A tryptophan on a helix of the bacterial histidine biosynthesis protein HisIE lay among the mixed aromatic, aliphatic and charged side chains of the site addressed by this 73-residue minibinder. All structures and outcomes here were computed, with a prediction model's assessment of the interface standing in for a binding experiment.

Target sequence: MQKIEGFPDFEKRSGLLVAIIQDVATKEVLMHGSMNRAALWLTLHTKTVWLWSTSRQEMWHKGATSDSVMEVVWIKHDCDGDAILVGVKVAGTGHACHKNRVSCFDNVVECDKVPDRLIFDDIDFTPKGGASHV

Starting binder: MSEEEKEKYRKKLGELAQELIEAKEKNNVSEGQRKELDEIIKLFEKAKEDFDVDEEFYEQRKNLAEQIKRKIQ

Predicted structure:
């Protein structure tokens, strides 16, 4: 509603922010997610990372059950205010990925091997019929 | 939104805090769940200091409270 300098802008992405999580010591980008206003509110007050899962439509407290809680050190937003960079310290061994990896971003796309068309076998890109609105 | 409407939502957040307290006491929660829940309850109780309230923000926090109640039952 009211625009406040230094505060993120949820309107540009339908009530959500892009959140990029970075290890403050290594500068490694660990993961990304979404935050609605409640997720940012929790993140700011608890100093731990809370995300909004768009696929599950629920809140997600990163690391709460796996002893990998991320301590928030600082938050910065981009020029437009619709993305934030969250600087964290990761407890334990520094696992950030649900597959027990340091970072979710270790899956390389080899640029010189990109096919002429980006076709994902087993995936049908046609819209599904009968979608309901809620 | 009028200050009266904002105060309505602040009171509703306090009511959500009480619902979470009752759910915590009615169910067997783990130590980790209890600590997280206690922190969330305190935040909901302090919502009177929250100047950024509206229906959408209240609904998001209500959704969180309902999610928590489902998980501890």

The tryptophan, Trp41, shared its helix with Arg37, Ala38, Leu42, His45 and Thr46, while target strands supplied Trp50, Trp52, Gln57, Glu58, Met59 and His61. The binder presented its second and third helices and the acidic loop between them. Each variant was compared with the reference, the best design up to that point, and mutated residues always belong to the binder.

Leu64 to Ile made the binder far less likely to bind, by the model. In the third helix, leucine had rested against the target's Leu42 and Met59, but the variant could not be placed reliably. Branching nearer the backbone may have spoiled the fit.

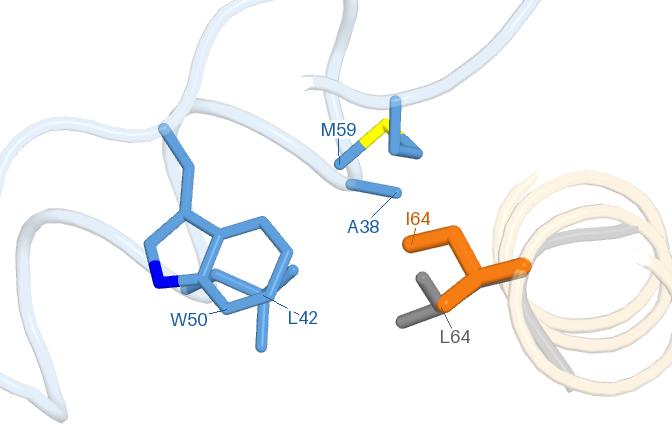
Leu64 to Ile overlaid on the reference pose near target Leu42 and Met59, with the old side chain gray, the new one orange and target residues blue. Here and below, any dashes link polar atoms that lie close in one sampled model; the text follows the consensus of the predictions, so the two can differ.

Combining Glu36 to Tyr, Leu43 to Met and Ile72 to Val sharply lowered the predicted chance of binding. Glu36 had touched target Trp50 and hydrogen-bonded to His61, Leu43 had covered target Trp41 and His45, and Ile72 had no regular partner. With the new pose uncertain, no single mutation could be blamed.

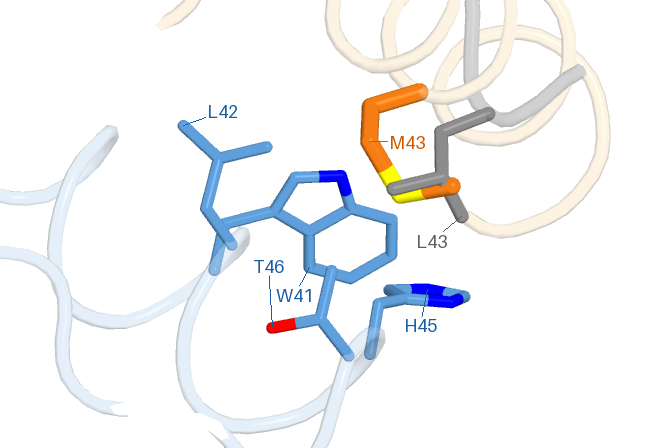
Leu43 to Met beside target Trp41, Leu42, His45 and Thr46.

With Leu64 to Ser, the model judged binding much less likely. No dependable pose emerged, and a small polar serine would plausibly have left the target's Leu42 and Met59 poorly covered.

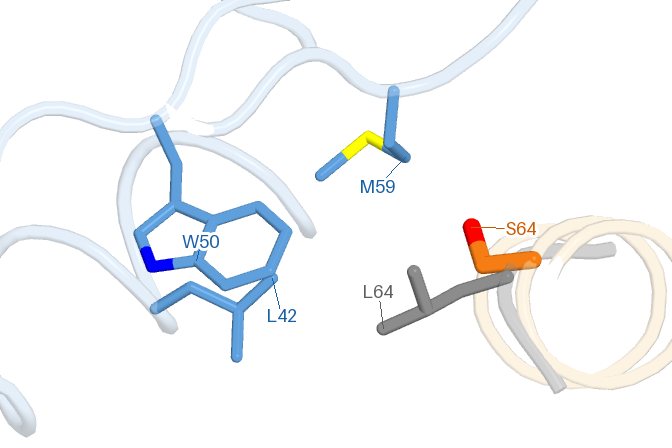
Leu64 to Ser overlaid on the reference pose near target Leu42, Trp50 and Met59.

Glu36 to Ile, Leu43 to Val and Gln67 to Ser together were far less likely to bind in the prediction. The placement was unresolved. Isoleucine could not keep the hydrogen bond to target His61, valine offered less surface, and serine probably lacked glutamine's reach to the target's Met59 backbone.

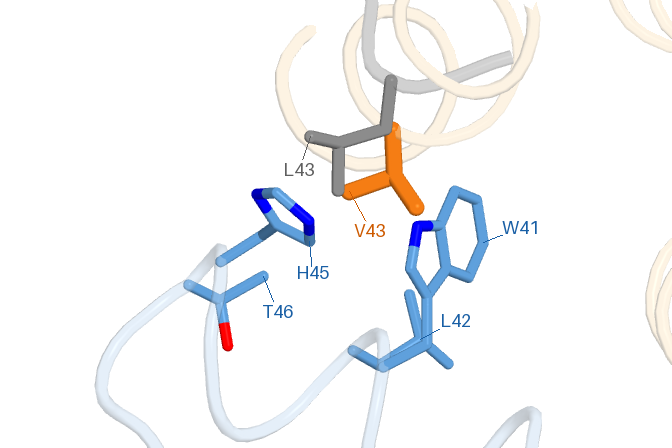
Leu43 to Val overlaid on the reference pose near target Trp41 and His45.

For Phe44 to Met, Asp54 to Ser and Leu64 to Ile, the modelled likelihood of binding fell steeply. The variant, which found no clear position, lacked an aromatic ring against target Trp41 and a salt bridge to Arg37. The isoleucine had already done comparable harm alone.

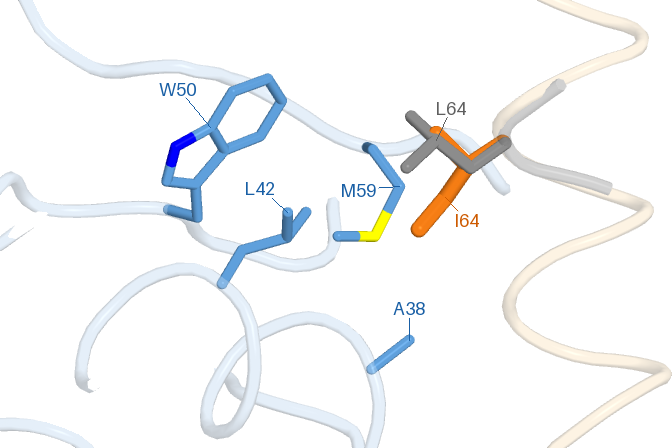
Leu64 to Ile overlaid on the reference pose near target Ala38, Leu42 and Met59.

Lys71 to Gln left the binder much less likely to bind, according to the model. This third-helix lysine had no consistent partner, so contacts did not explain the loss of a trustworthy pose. The starting interface may have been marginal, which cautioned against reading too much into its other collapses.

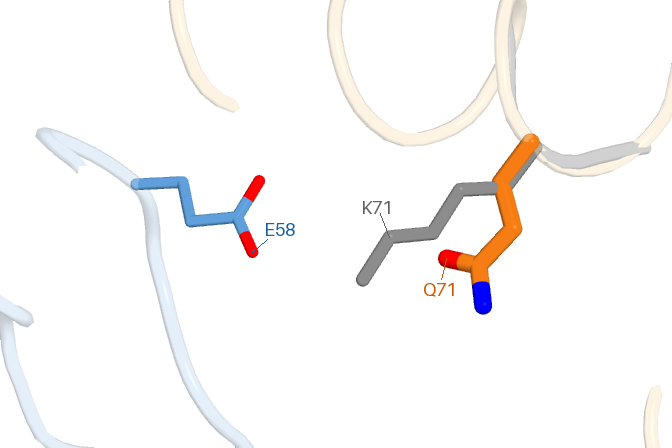
Lys71 to Gln overlaid on the reference pose near target Glu58.

Glu39 to Met, Asn63 to Ser and Leu64 to Phe made predicted binding far less likely. Glu39 had leaned on target Thr46, and Asn63 had grazed target Trp52 and Gln57. Phenylalanine may have fitted leucine's place badly, but the uncertain pose left the cause open.

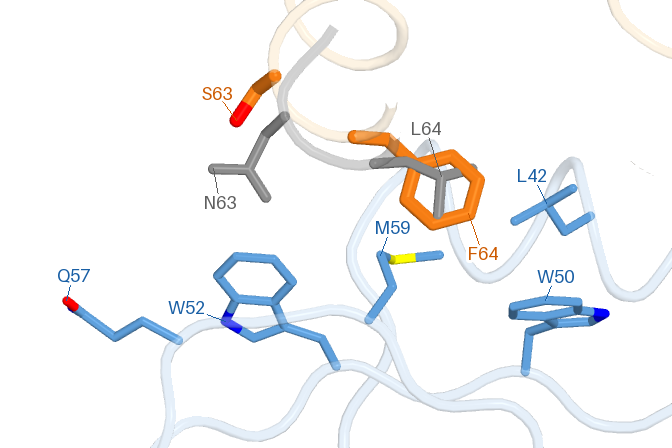
Leu64 to Phe and Asn63 to Ser near target Leu42, Trp52, Gln57 and Met59.

The model rated Ile40 to Val, Leu43 to Gln and Leu64 to Val much less likely to bind. No convincing complex formed. Each mutation reduced the nonpolar surface available, against target Trp50, Trp41 and Met59 respectively.

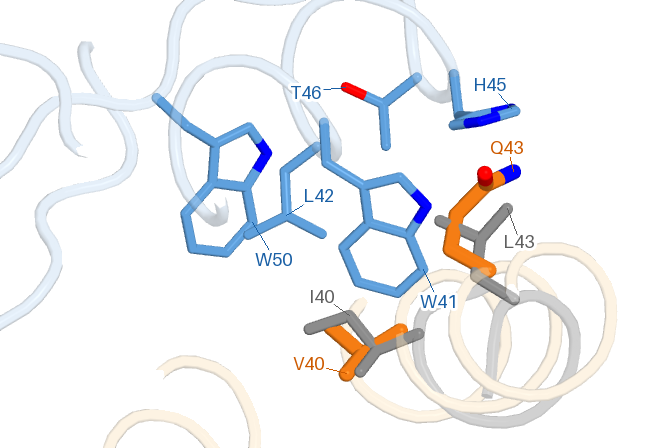
Leu43 to Gln and Ile40 to Val overlaid on the reference pose near target Trp41 and Trp50.

Asn27 to Gly, Glu36 to Gln and Phe44 to Leu also greatly reduced the computed chance of binding, and the pose was unreliable. Asn27 sat in a loop without steady target contact. Losing the charge beside target His61 or the ring against Trp41 could have mattered, though neither was tested alone.

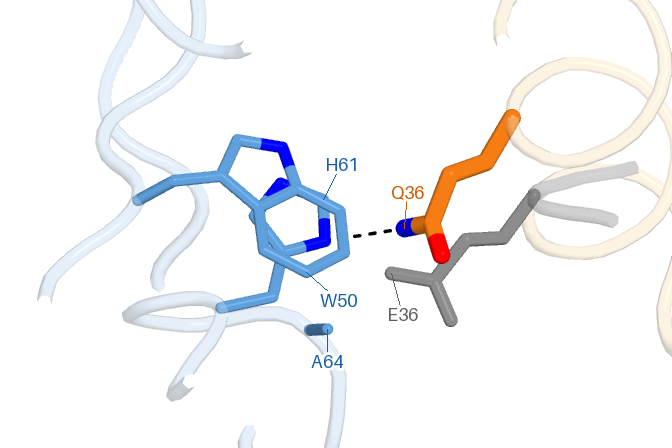
Glu36 to Gln near target Trp50, His61 and Ala64.

Arg61 to Met made the binder more likely to bind, by the model, and this variant became the reference. In the third helix, arginine had lain against target Trp41, whereas methionine settled on Ala38. An uncharged, flexible chain presumably suited this nonpolar spot close to the target's positive Arg37. The second helix also shifted its contacts: Leu43 reached target Thr46 and Lys46 met target Trp41 and His45, while Glu36 and Glu39 lost their partners.

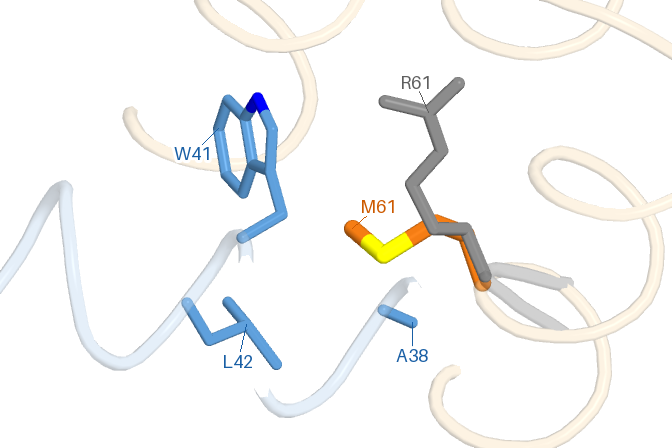
Arg61 to Met beside target Ala38, Trp41 and Leu42.

Asp50 to Thr left the predicted likelihood of binding essentially unchanged and was not kept. Both loop residues hydrogen-bonded to target Trp41, suggesting that a polar oxygen sufficed without a charge.

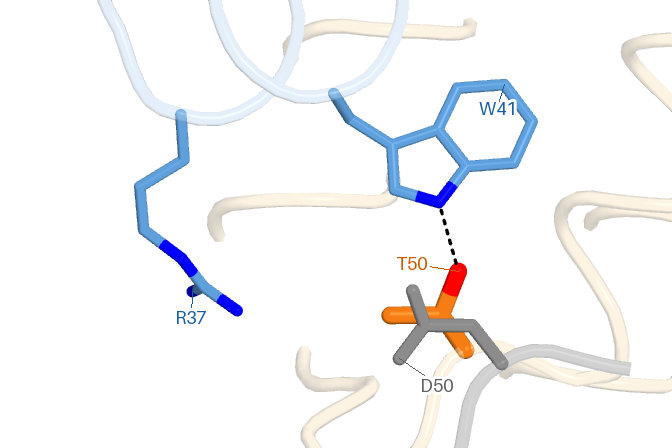
Asp50 to Thr beside target Arg37 and Trp41.

Gln67 to Glu was less likely to bind, by the model. Glutamine had lain along target Glu58 and Met59 and hydrogen-bonded to the Met59 backbone. Glutamate kept only the Glu58 contact, so the lost bond and the repulsion between neighbouring negative charges probably explained the decline.

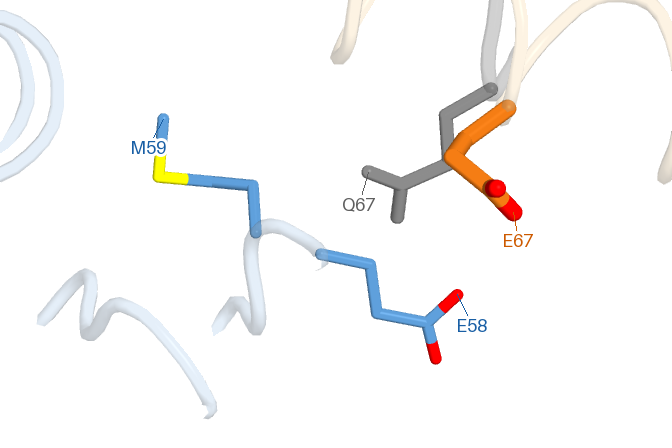
Gln67 to Glu beside target Glu58 and Met59.

With Glu39 to Leu, modelled binding was about as likely as before, and the reference stood. Neither side chain made lasting contact with the target from this second-helix position.

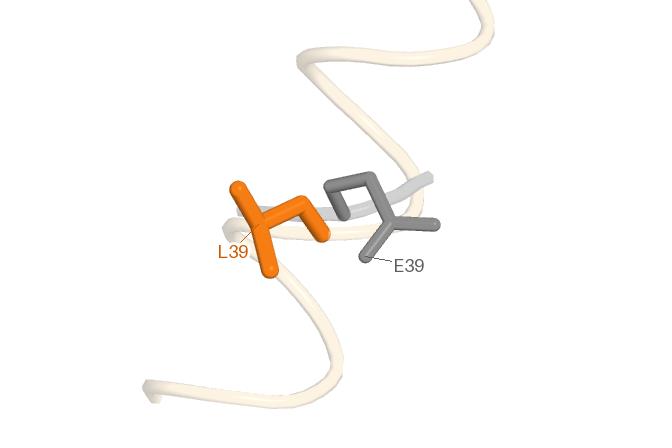
Glu39 to Leu, with no target residue close enough to draw.

Phe57 to Asp, Gln60 to Phe and Met61 to Phe together were far less likely to bind, in the model's view. Asp57 formed a salt bridge with target Arg37 but gave up the ring's contacts with Ala38 and Trp41. Phe60 touched target Asn36 and Trp52, forfeiting glutamine's hydrogen bonds to the Arg37 and Ala38 backbone, while Phe61 stayed on Ala38. In the binder's loop, Phe51 reached target Trp41, but Asp50 and Asp54 lost their polar links. The new contacts apparently could not replace the old.

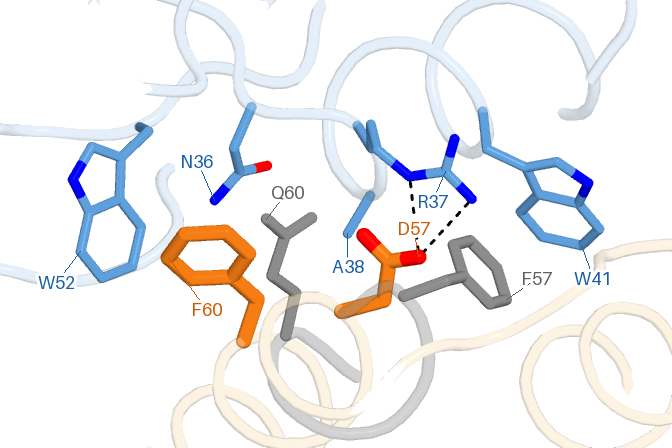
Gln60 to Phe and Phe57 to Asp near target Asn36, Arg37, Ala38, Trp41 and Trp52.

Leu43 to Gln, Lys46 to Gln and Gln60 to His made binding much less likely in the prediction. Gln43 kept leucine's neighbours but set a polar amide against target Trp41 and Leu42, and Gln46 lost touch with target His45. His60 traded the backbone hydrogen bonds for one to target Asn36. Both variants that replaced Gln60 thus lost those bonds and fared badly, although neither isolated it.

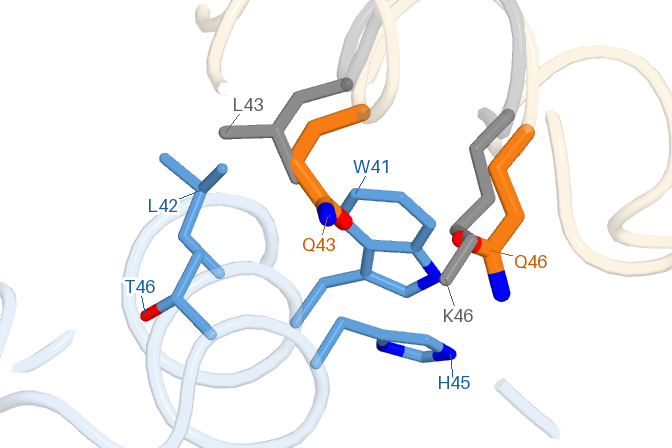
Leu43 to Gln and Lys46 to Gln beside target Trp41, Leu42, His45 and Thr46.

Asn63 to His was neither more nor less likely to bind, by the model, and was set aside. Histidine retained the contact with target Trp52, reached Glu58 and hydrogen-bonded to the Gln57 backbone, yet these additions brought no evident benefit.

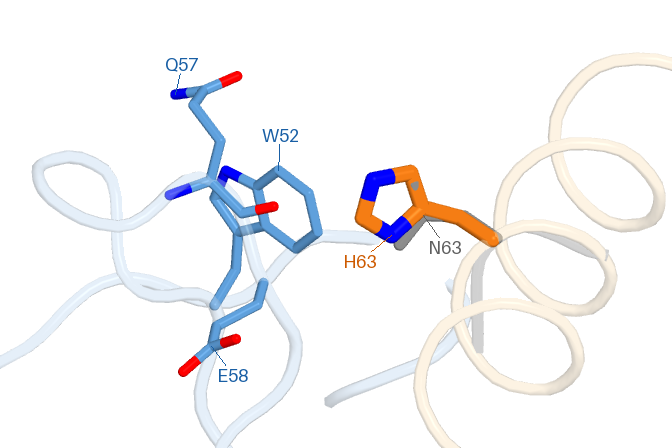
Asn63 to His beside target Trp52, Gln57 and Glu58.

Glu39 to Leu, Leu43 to Met and Asn63 to Gln together were more likely to bind, by the model, and became the reference. Leu39 now met target Thr46, and Met43 added His45 to leucine's contacts with Trp41, Leu42 and Thr46. Gln63 stayed on target Trp52 and hydrogen-bonded to the Gln57 backbone. Elsewhere, binder Lys35 formed a salt bridge with target Asp67 and Glu36 regained target His61, while Leu64 lost a contact with target Trp50. Closer seating of the second helix was a plausible cause, but credit belonged to the set: Leu39 alone had been neutral, and Met43 had appeared in an unfavourable combination on the starting design.

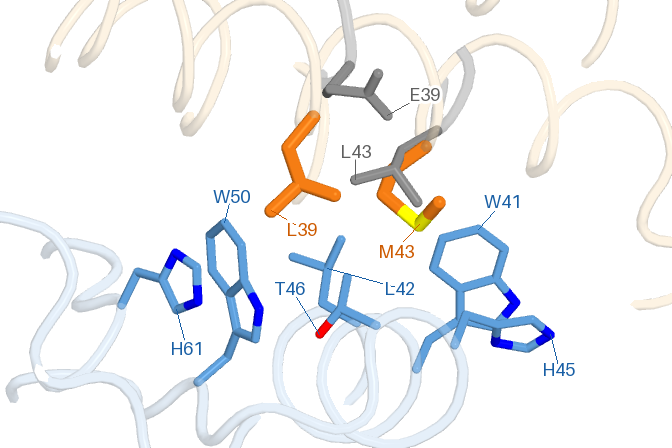
Leu43 to Met and Glu39 to Leu near target Trp41, Leu42, His45 and Thr46.

This variant was the best overall, carrying Glu39 to Leu, Leu43 to Met, Arg61 to Met and Asn63 to Gln. Its interface was modelled with confidence, and it was predicted to be far more likely to bind than the starting design.

Final binder: MSEEEKEKYRKKLGELAQELIEAKEKNNVSEGQRKELDLIIKMFEKAKEDFDVDEEFYEQMKQLAEQIKRKIQ

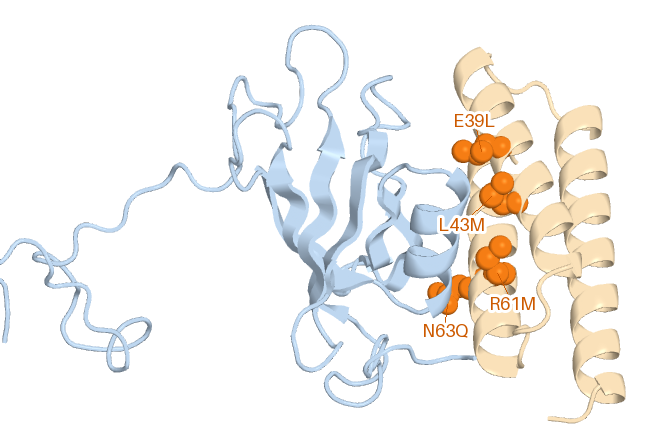
The final complex, with the target pale blue, the binder pale orange and the mutated side chains as orange spheres.

The predictions favoured nonpolar cover for the target helix around Trp41, supplied by binder Met43, Phe57 and Met61, with the clearest evidence for methionine over arginine at 61. On the target strands, Ile40 covered Trp50 and Leu64 covered Met59; leucine outperformed every replacement tried at 64, albeit on the fragile starting design. Around this core, the preferred design used glutamines at binder positions 60, 63 and 67 to bond with target backbone, a polar oxygen at 50 for Trp41, and complementary charges at 54 and 35 for target Arg37 and Asp67. The predictions argued against an acid beside target Glu58 and, less directly, against polar residues at binder positions 43 and 57 or rings in place of Gln60.